# Mutating an antibody against a pentapeptide repeat protein

The target is a pentapeptide repeat-containing protein from Candidatus Handelsmanbacteria bacterium, possibly just one domain of it.

Target sequence: MANDGHLKILHDETDVWNRWREENAHVMPDLNSADVGGANFRNADLNGANLRLAELGGADFSYATWTDGSKCAQGAIGGCNGG

Starting antibody Fv, numbered sequentially along each chain: VH: EVQLLQSGAELVRPGALVKLSCKASGFSITEYKMHWVKQRPEQGLEWFGWIVARYDVTIYDPKFQGKASITADTSSNTAYLQLSSLTSEDTAVYYCAGGKLREAAMAYWGQGTSVTVSS VL: DVLMTQTPLSLPVSLGDQASISCRSSQSLLDSYGDTKLEWYLQKPGQSPKLLIYKVSNRASGVPDRFSGSGSGTDFTLKISRVEAEDLGVYYCFQSVESPYTFGGGTKLEIK

Here is the predicted structure of the unmutated complex.
Amino acid sequence: MANDGHLKILHDETDVWNRWREENAHVMPDLNSADVGGANFRNADLNGANLRLAELGGADFSYATWTDGSKCAQGAIGGCNGG
Amino acid sequence: EVQLLQSGAELVRPGALVKLSCKASGFSITEYKMHWVKQRPEQGLEWFGWIVARYDVTIYDPKFQGKASITADTSSNTAYLQLSSLTSEDTAVYYCAGGKLREAAMAYWGQGTSVTVSS
Amino acid sequence: DVLMTQTPLSLPVSLGDQASISCRSSQSLLDSYGDTKLEWYLQKPGQSPKLLIYKVSNRASGVPDRFSGSGSGTDFTLKISRVEAEDLGVYYCFQSVESPYTFGGGTKLEIK
């Protein structure tokens, strides 16, 4: 199950999430099984995040930093693999 | 009743430091993004930055990094703006404003604090 | 930075006239949640700014229905169907999609 605190930050706003990531780089986000389908996560820092079993369908990850630290390309929808 | 009450006017010399306060009533600042906005005499509005007190995170307009420090004290329900190394360019009215996350950015405004930097 | 360009800079009107103010952004204001983060504020002489419209077209609480916002993409409009004396002041558009958040240069609504 996702960490409720991490999930709340993620659901709030992406710029709040990214700023929190910068200030808390030592924390590894736990978003296991989170439902974020269809959301716009362009440029989101997801490095080190646990996205296992998360619902990502339709979400825009263009230019996001993926869980393994790699950069998603423009047009990454539903995950970084379309990038 | 929602209210943002700001601290009183400041008349200071160049090089000084001031700390402005913005006390909220009728809501908890932990549920809000709190903004600071500058308005120089007879000029428009200029956004400085925000704080989200729940997560203790801030963002600044790069033009004001090093000039401004935004903080909050959740126990007193108060946001603060500290301005350092003041010059005549800092003579302005400074507003605090607040809005819920994912809603209007600045639904509520303080009355403004006038800062005058005089040599 | 997102540039917000307002026209006109000054808008003289007679009471009861319809007024229209334009705001153009240098890029899309669509956020990751599908909302277009375009807002309108009014600052009356000697007063703090006051929120009128958020998310392009939603009136803030207490704002009369003679105020309406519209637009899409990068072009937005604020309309006042029947200007009253209490509507005079400077109108600002504002974006909150990308830091630094930015205001338009303002439009002064005044009686001719």

All structures and effects on binding here are a prediction model's best guesses, not measurements.

## Heavy V57W

When heavy V57W is introduced into the starting design, our first baseline, predicted binding is weakened. The valine, in CDR-H2, rests against the target's helical residues R19, W20 and E23. With tryptophan, the model cannot place the antibody reliably, so the spot may be too snug for a large ring system. Valine stays.

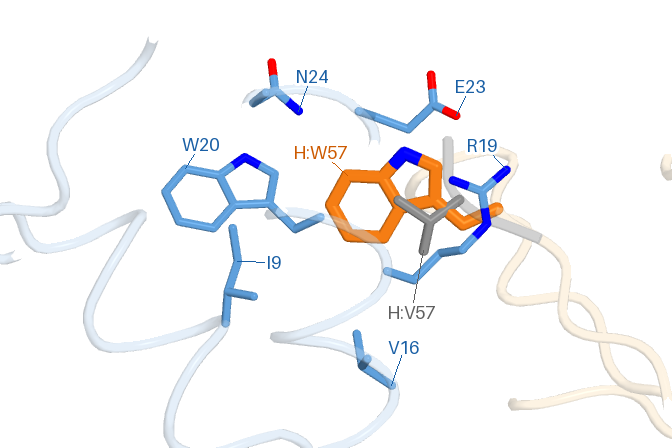
Heavy V57W near target R19, W20 and E23, with the old side chain in gray, the new one in orange and target residues in blue. Each close-up shows one of several predicted models, with close polar atoms joined by dashes; the text counts only contacts that most of the models share.

## Heavy Y55I

By the model's reckoning, the heavy Y55I variant is a stronger binder than the baseline. This CDR-H2 tyrosine lies against target I9 and V16 and hydrogen bonds to D12. Isoleucine gives up that bond, keeps I9 and trades V16 for W20.

Nearby, heavy V52 picks up target V16 and heavy R54 forms a salt bridge with D12, while light Y33 loses its packing against H11. A compact, branched side chain seems to suit this hydrophobic patch and may free D12 for a charged partner. The variant becomes the baseline.

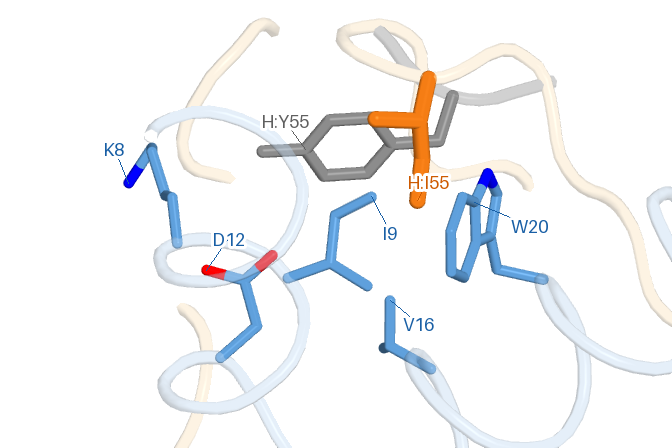
Heavy Y55I among target I9, D12, V16 and W20.

## Light S32Q and light V97R

In the variant with light S32Q and V97R, the antibody's predicted hold on the target is stronger. Serine 32, in CDR-L1, leans on target R42 and bonds to N40 through its own backbone. Glutamine keeps these contacts and extends a longer, polar side chain to hydrogen bond with T14, N40, N43 and the R42 backbone.

In CDR-L3, valine 97 has no lasting contact, and arginine only grazes target D15. Light Y33 gains a hydrogen bond to T14, while light Y101 loses its bond to D15. The glutamine looks the busier residue, but the credit cannot be divided. Both mutations carry forward.

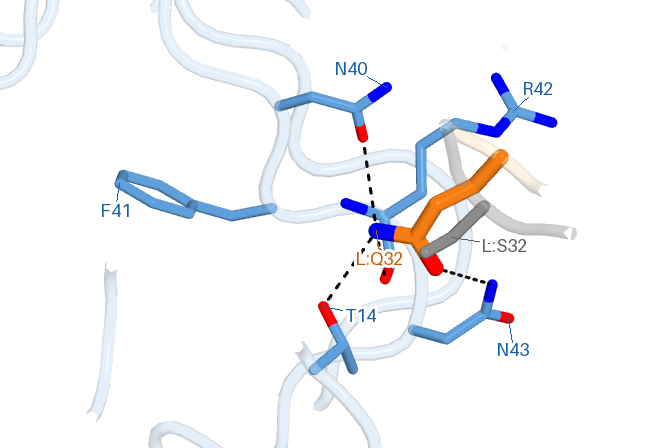
Light S32Q beside target T14, N40, R42 and N43.

## Light Y33F

Adding light Y33F should make binding weaker. This CDR-L1 tyrosine hydrogen bonds to both the side chain and backbone of target T14 and sits against N40. Phenylalanine, which lacks the hydroxyl, settles against D12 instead.

Heavy L101 and R102 also lose their packing on target E13, although light K37 gains a salt bridge to it and light Y101 regains D15. The hydroxyl probably helps hold the ring in position. The baseline keeps tyrosine.

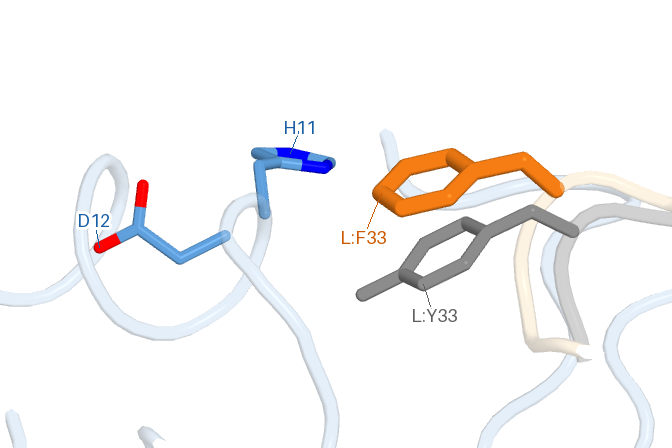
Light Y33F near target H11 and D12, with the old antibody laid onto the new pose.

## Heavy D56E

When heavy D56E is introduced, predicted binding is essentially unchanged. Aspartate and glutamate both just skim target E23 from CDR-H2. Lengthening an acid at the edge of the interface seems to matter little, and the mutation is not kept.

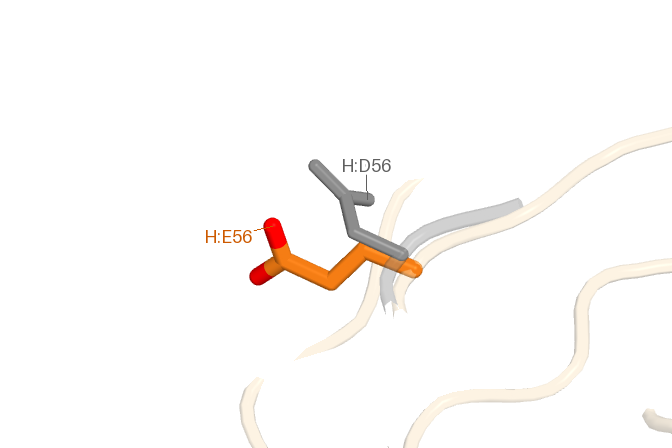
Heavy D56E, with no target residue close enough to be drawn.

## Heavy L101F

The model rates heavy L101F a stronger binder than the baseline. Leucine, in CDR-H3, lies against target D12 and E13. Phenylalanine covers both and also reaches V16, and light Y33 now packs against E13.

The broader ring plausibly buries more hydrophobic surface. That appears to outweigh the hydrogen bonds lost from the heavy R102 backbone to target E13, and from light Q32 to N40 and the R42 backbone. This is the new baseline.

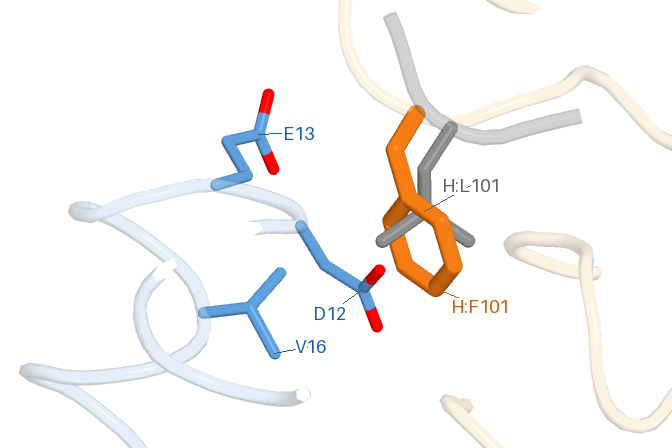
Heavy L101F against target D12, E13 and V16.

## Heavy R54K and heavy F101L

With heavy R54K and F101L together, the predicted hold on the target is far weaker. In CDR-H2, arginine 54 forms a salt bridge with target D12 and lies against K8 despite their like charges. Lysine keeps the charge but has a shorter reach, while leucine 101 gives back the ring that touches V16.

No dependable pose emerges, and this variant alone cannot apportion the damage. Neither mutation is kept.

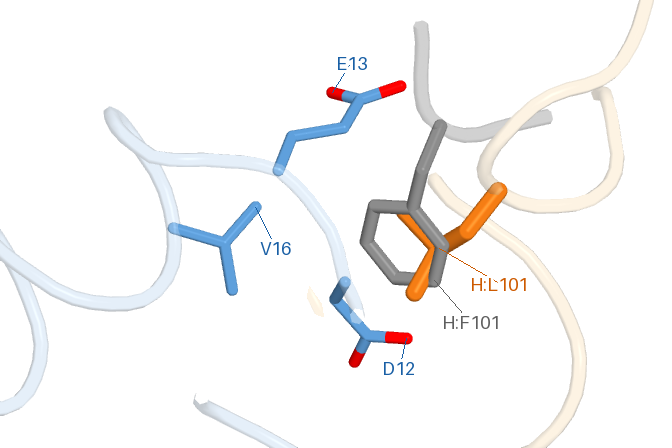
Heavy F101L beside target D12, E13 and V16.

## Heavy R102G

Adding heavy R102G should make binding much weaker. This CDR-H3 arginine only brushes target H11, D12 and E13, yet with glycine the model no longer settles on a pose. Such faint contacts do not explain the loss. Glycine may loosen the loop that presents heavy F101, or a positive charge may help near the acidic residues. Arginine remains.

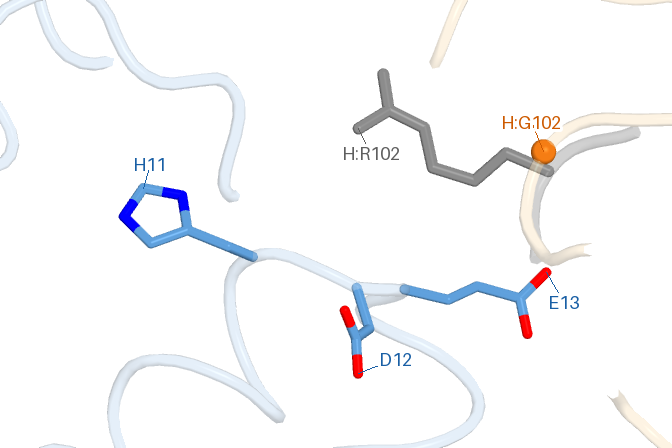
Heavy R102G near target H11, D12 and E13, with the variant laid onto the baseline's pose.

## Heavy I55F

When heavy I55F is introduced, predicted binding drops sharply. Isoleucine touches target I9 and W20, whereas phenylalanine touches I9 and K8. The salt bridge from heavy R54 to D12 disappears, as does the bond from the heavy T58 backbone to E23, and the hydrogen bonds regained by heavy R102 and light Q32 do not compensate.

Like the original tyrosine, this ring misses W20, which suggests that shape matters here as well as hydrophobicity. Isoleucine stays.

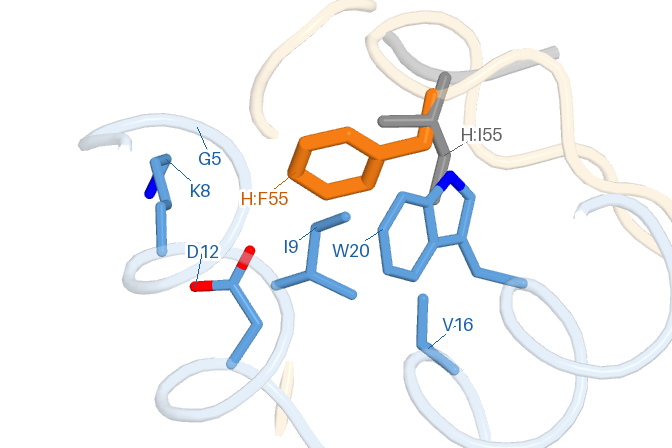
Heavy I55F among target K8, I9, D12 and W20.

## Heavy F101N

By the model's reckoning, heavy F101N is a far weaker binder than the baseline. Asparagine stays against target D12 and E13 and even hydrogen bonds to D12, but it loses V16. Heavy K33 gains a salt bridge with D15, and heavy T58 lets go of E23.

Of the residues tried here, only phenylalanine reaches V16, and that nonpolar contact seems worth more than an added polar bond. The baseline is unchanged.

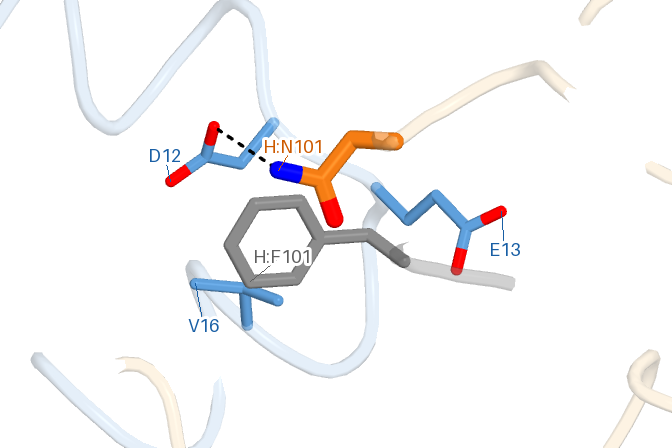
Heavy F101N next to target D12, E13 and V16.

## Heavy E31Y and light R97K

In the variant with heavy E31Y and light R97K, the modelled grip is far weaker. Glutamate 31, in CDR-H1, forms a salt bridge with target K8 that neutral tyrosine cannot make. Light R97 only grazes D15 and N43, and lysine preserves its charge.

The lost salt bridge is the more obvious suspect, but there is no trustworthy pose and neither mutation is tested alone. Both are dropped.

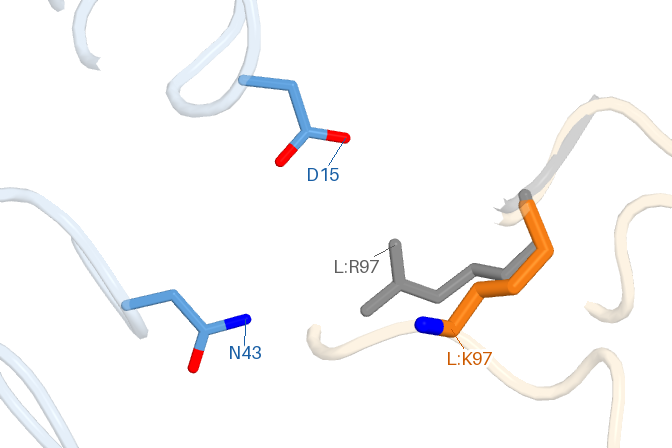
Light R97K near target D15 and N43, with the variant laid onto the baseline's pose.

## Heavy I55Y and heavy F101L

Adding heavy I55Y and F101L, which restores the starting residues at both positions, should make binding much weaker. Tyrosine returns to target I9, V16 and D12 and leaves W20, while leucine touches only D12. The salt bridges from heavy E31 to K8 and heavy R54 to D12 both vanish, and heavy W50 comes off R19.

This agrees with the earlier predicted gains from each substitution separately. Isoleucine and phenylalanine are retained.

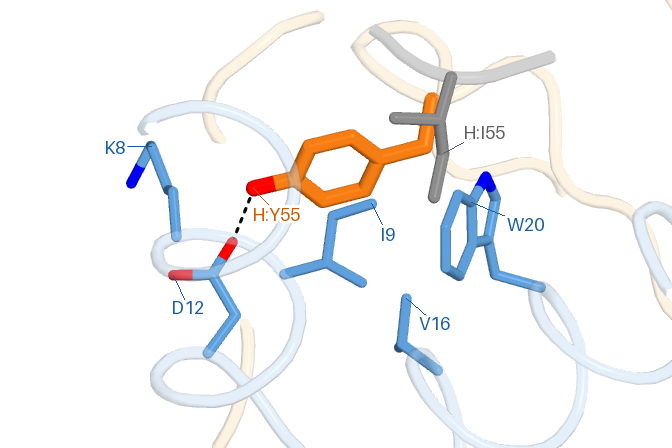
Heavy I55Y among target I9, D12, V16 and W20.

## Heavy T58R

When heavy T58R is introduced, computed binding stays about the same. Both residues hydrogen bond to target R19 and E23 through the CDR-H2 backbone, which probably explains why the side chain makes so little difference. The baseline keeps threonine.

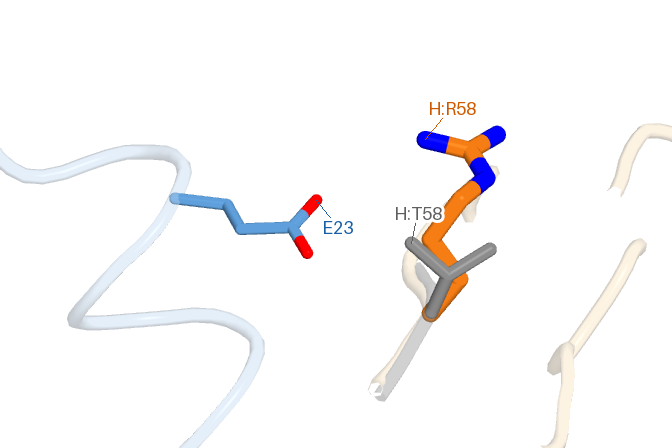
Heavy T58R near target E23.

## Light Y33N

The model judges light Y33N a much weaker binder than the baseline. Tyrosine now lies against target E13 and N40 and hydrogen bonds to the T14 backbone. Asparagine is polar too, but it hardly reaches N40 and makes none of the other contacts. It is probably too short to span the site, and it is not kept.

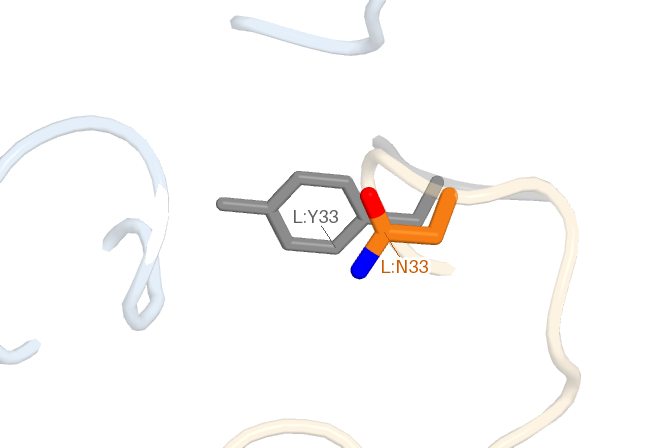
Light Y33N, with the old antibody laid onto the new pose and no target residue close enough to be drawn.

## Light Y33K

In the light Y33K variant, the predicted hold is far weaker. Lysine keeps the packing against target N40 but loses E13 and T14, and neighboring light Q32 loses its own bond to T14. New contacts from heavy K33 and R102 do not make up for this. A long, flexible chain seems a poor substitute for a rigid ring, so tyrosine stays.

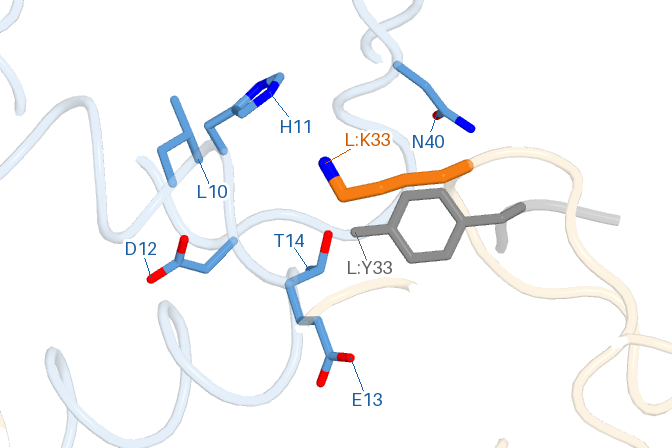
Light Y33K near target E13, T14 and N40.

## Light Y33D

Adding light Y33D should make binding much weaker. Aspartate hydrogen bonds to target N40 but gives up E13 and T14, and its charge may be unwelcome near D12 and E13. Polar contacts gained by heavy K33, heavy R102 and light Y101 do not rescue it. Together, the substitutions here suggest that both the ring and its hydroxyl matter. The baseline stands.

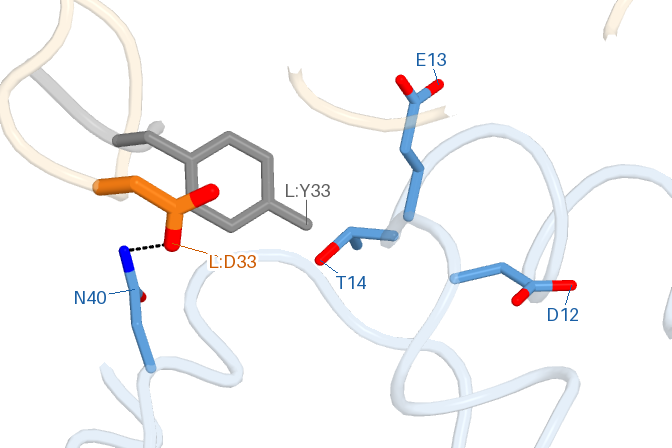
Light Y33D near target D12, E13, T14 and N40.

## Heavy R54K

When heavy R54K is introduced alone, predicted binding is greatly weakened. Lysine leaves target K8 and D12 and pairs with D4, and the antibody's pose shifts. Heavy T58 loses its bond to E23, and light Y33 slips off E13.

Charge alone is apparently not enough: arginine's long reach and flat, branched tip may be needed to engage D12. This mutation could also account for much of the loss when it accompanies F101L. Arginine stays.

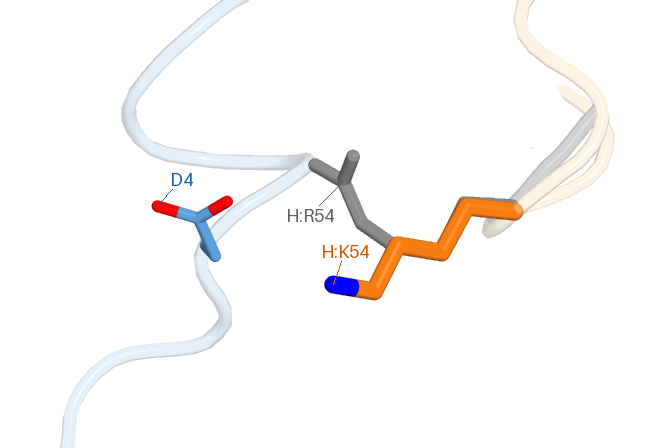
Heavy R54K near target D4, with the old antibody laid onto the new pose.

## The final design

The best design carries heavy Y55I and L101F with light S32Q and V97R. It is predicted to bind far better than the starting antibody, and the model is confident in its interface.

Final sequences: VH: EVQLLQSGAELVRPGALVKLSCKASGFSITEYKMHWVKQRPEQGLEWFGWIVARIDVTIYDPKFQGKASITADTSSNTAYLQLSSLTSEDTAVYYCAGGKFREAAMAYWGQGTSVTVSS VL: DVLMTQTPLSLPVSLGDQASISCRSSQSLLDQYGDTKLEWYLQKPGQSPKLLIYKVSNRASGVPDRFSGSGSGTDFTLKISRVEAEDLGVYYCFQSRESPYTFGGGTKLEIK

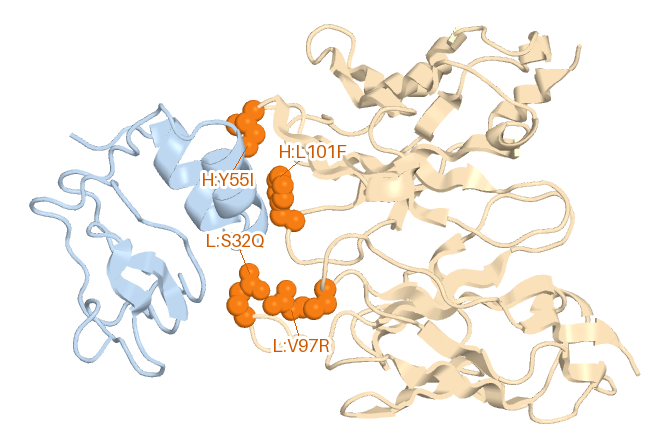
The final complex, with the target in pale blue, the antibody in pale orange and the side chains that differ from the start as orange spheres.

## What this target wants

The predictions favor well-fitted hydrophobic side chains on the target's helical surface: branched heavy I55 against I9 and W20, small heavy V57 against R19, W20 and E23, and aromatic heavy F101 across D12, E13 and V16. Heavy V52 adds packing on V16, as W50 and I59 do on R19.

Around that core, they favor arginine at heavy 54 for target D12, with further salt bridges from heavy E31 to K8 and heavy K33 to E13. Near T14 and N40, they favor tyrosine at light 33 and glutamine at light 32, though the glutamine is tested only together with light R97.

The changes they argue against are rings at heavy 55, tryptophan at heavy 57, smaller residues at heavy 101, glycine at heavy 102, and even conservative swaps of heavy R54 or light Y33. Heavy 56 and 58 tolerate the mutations tried, with no predicted gain.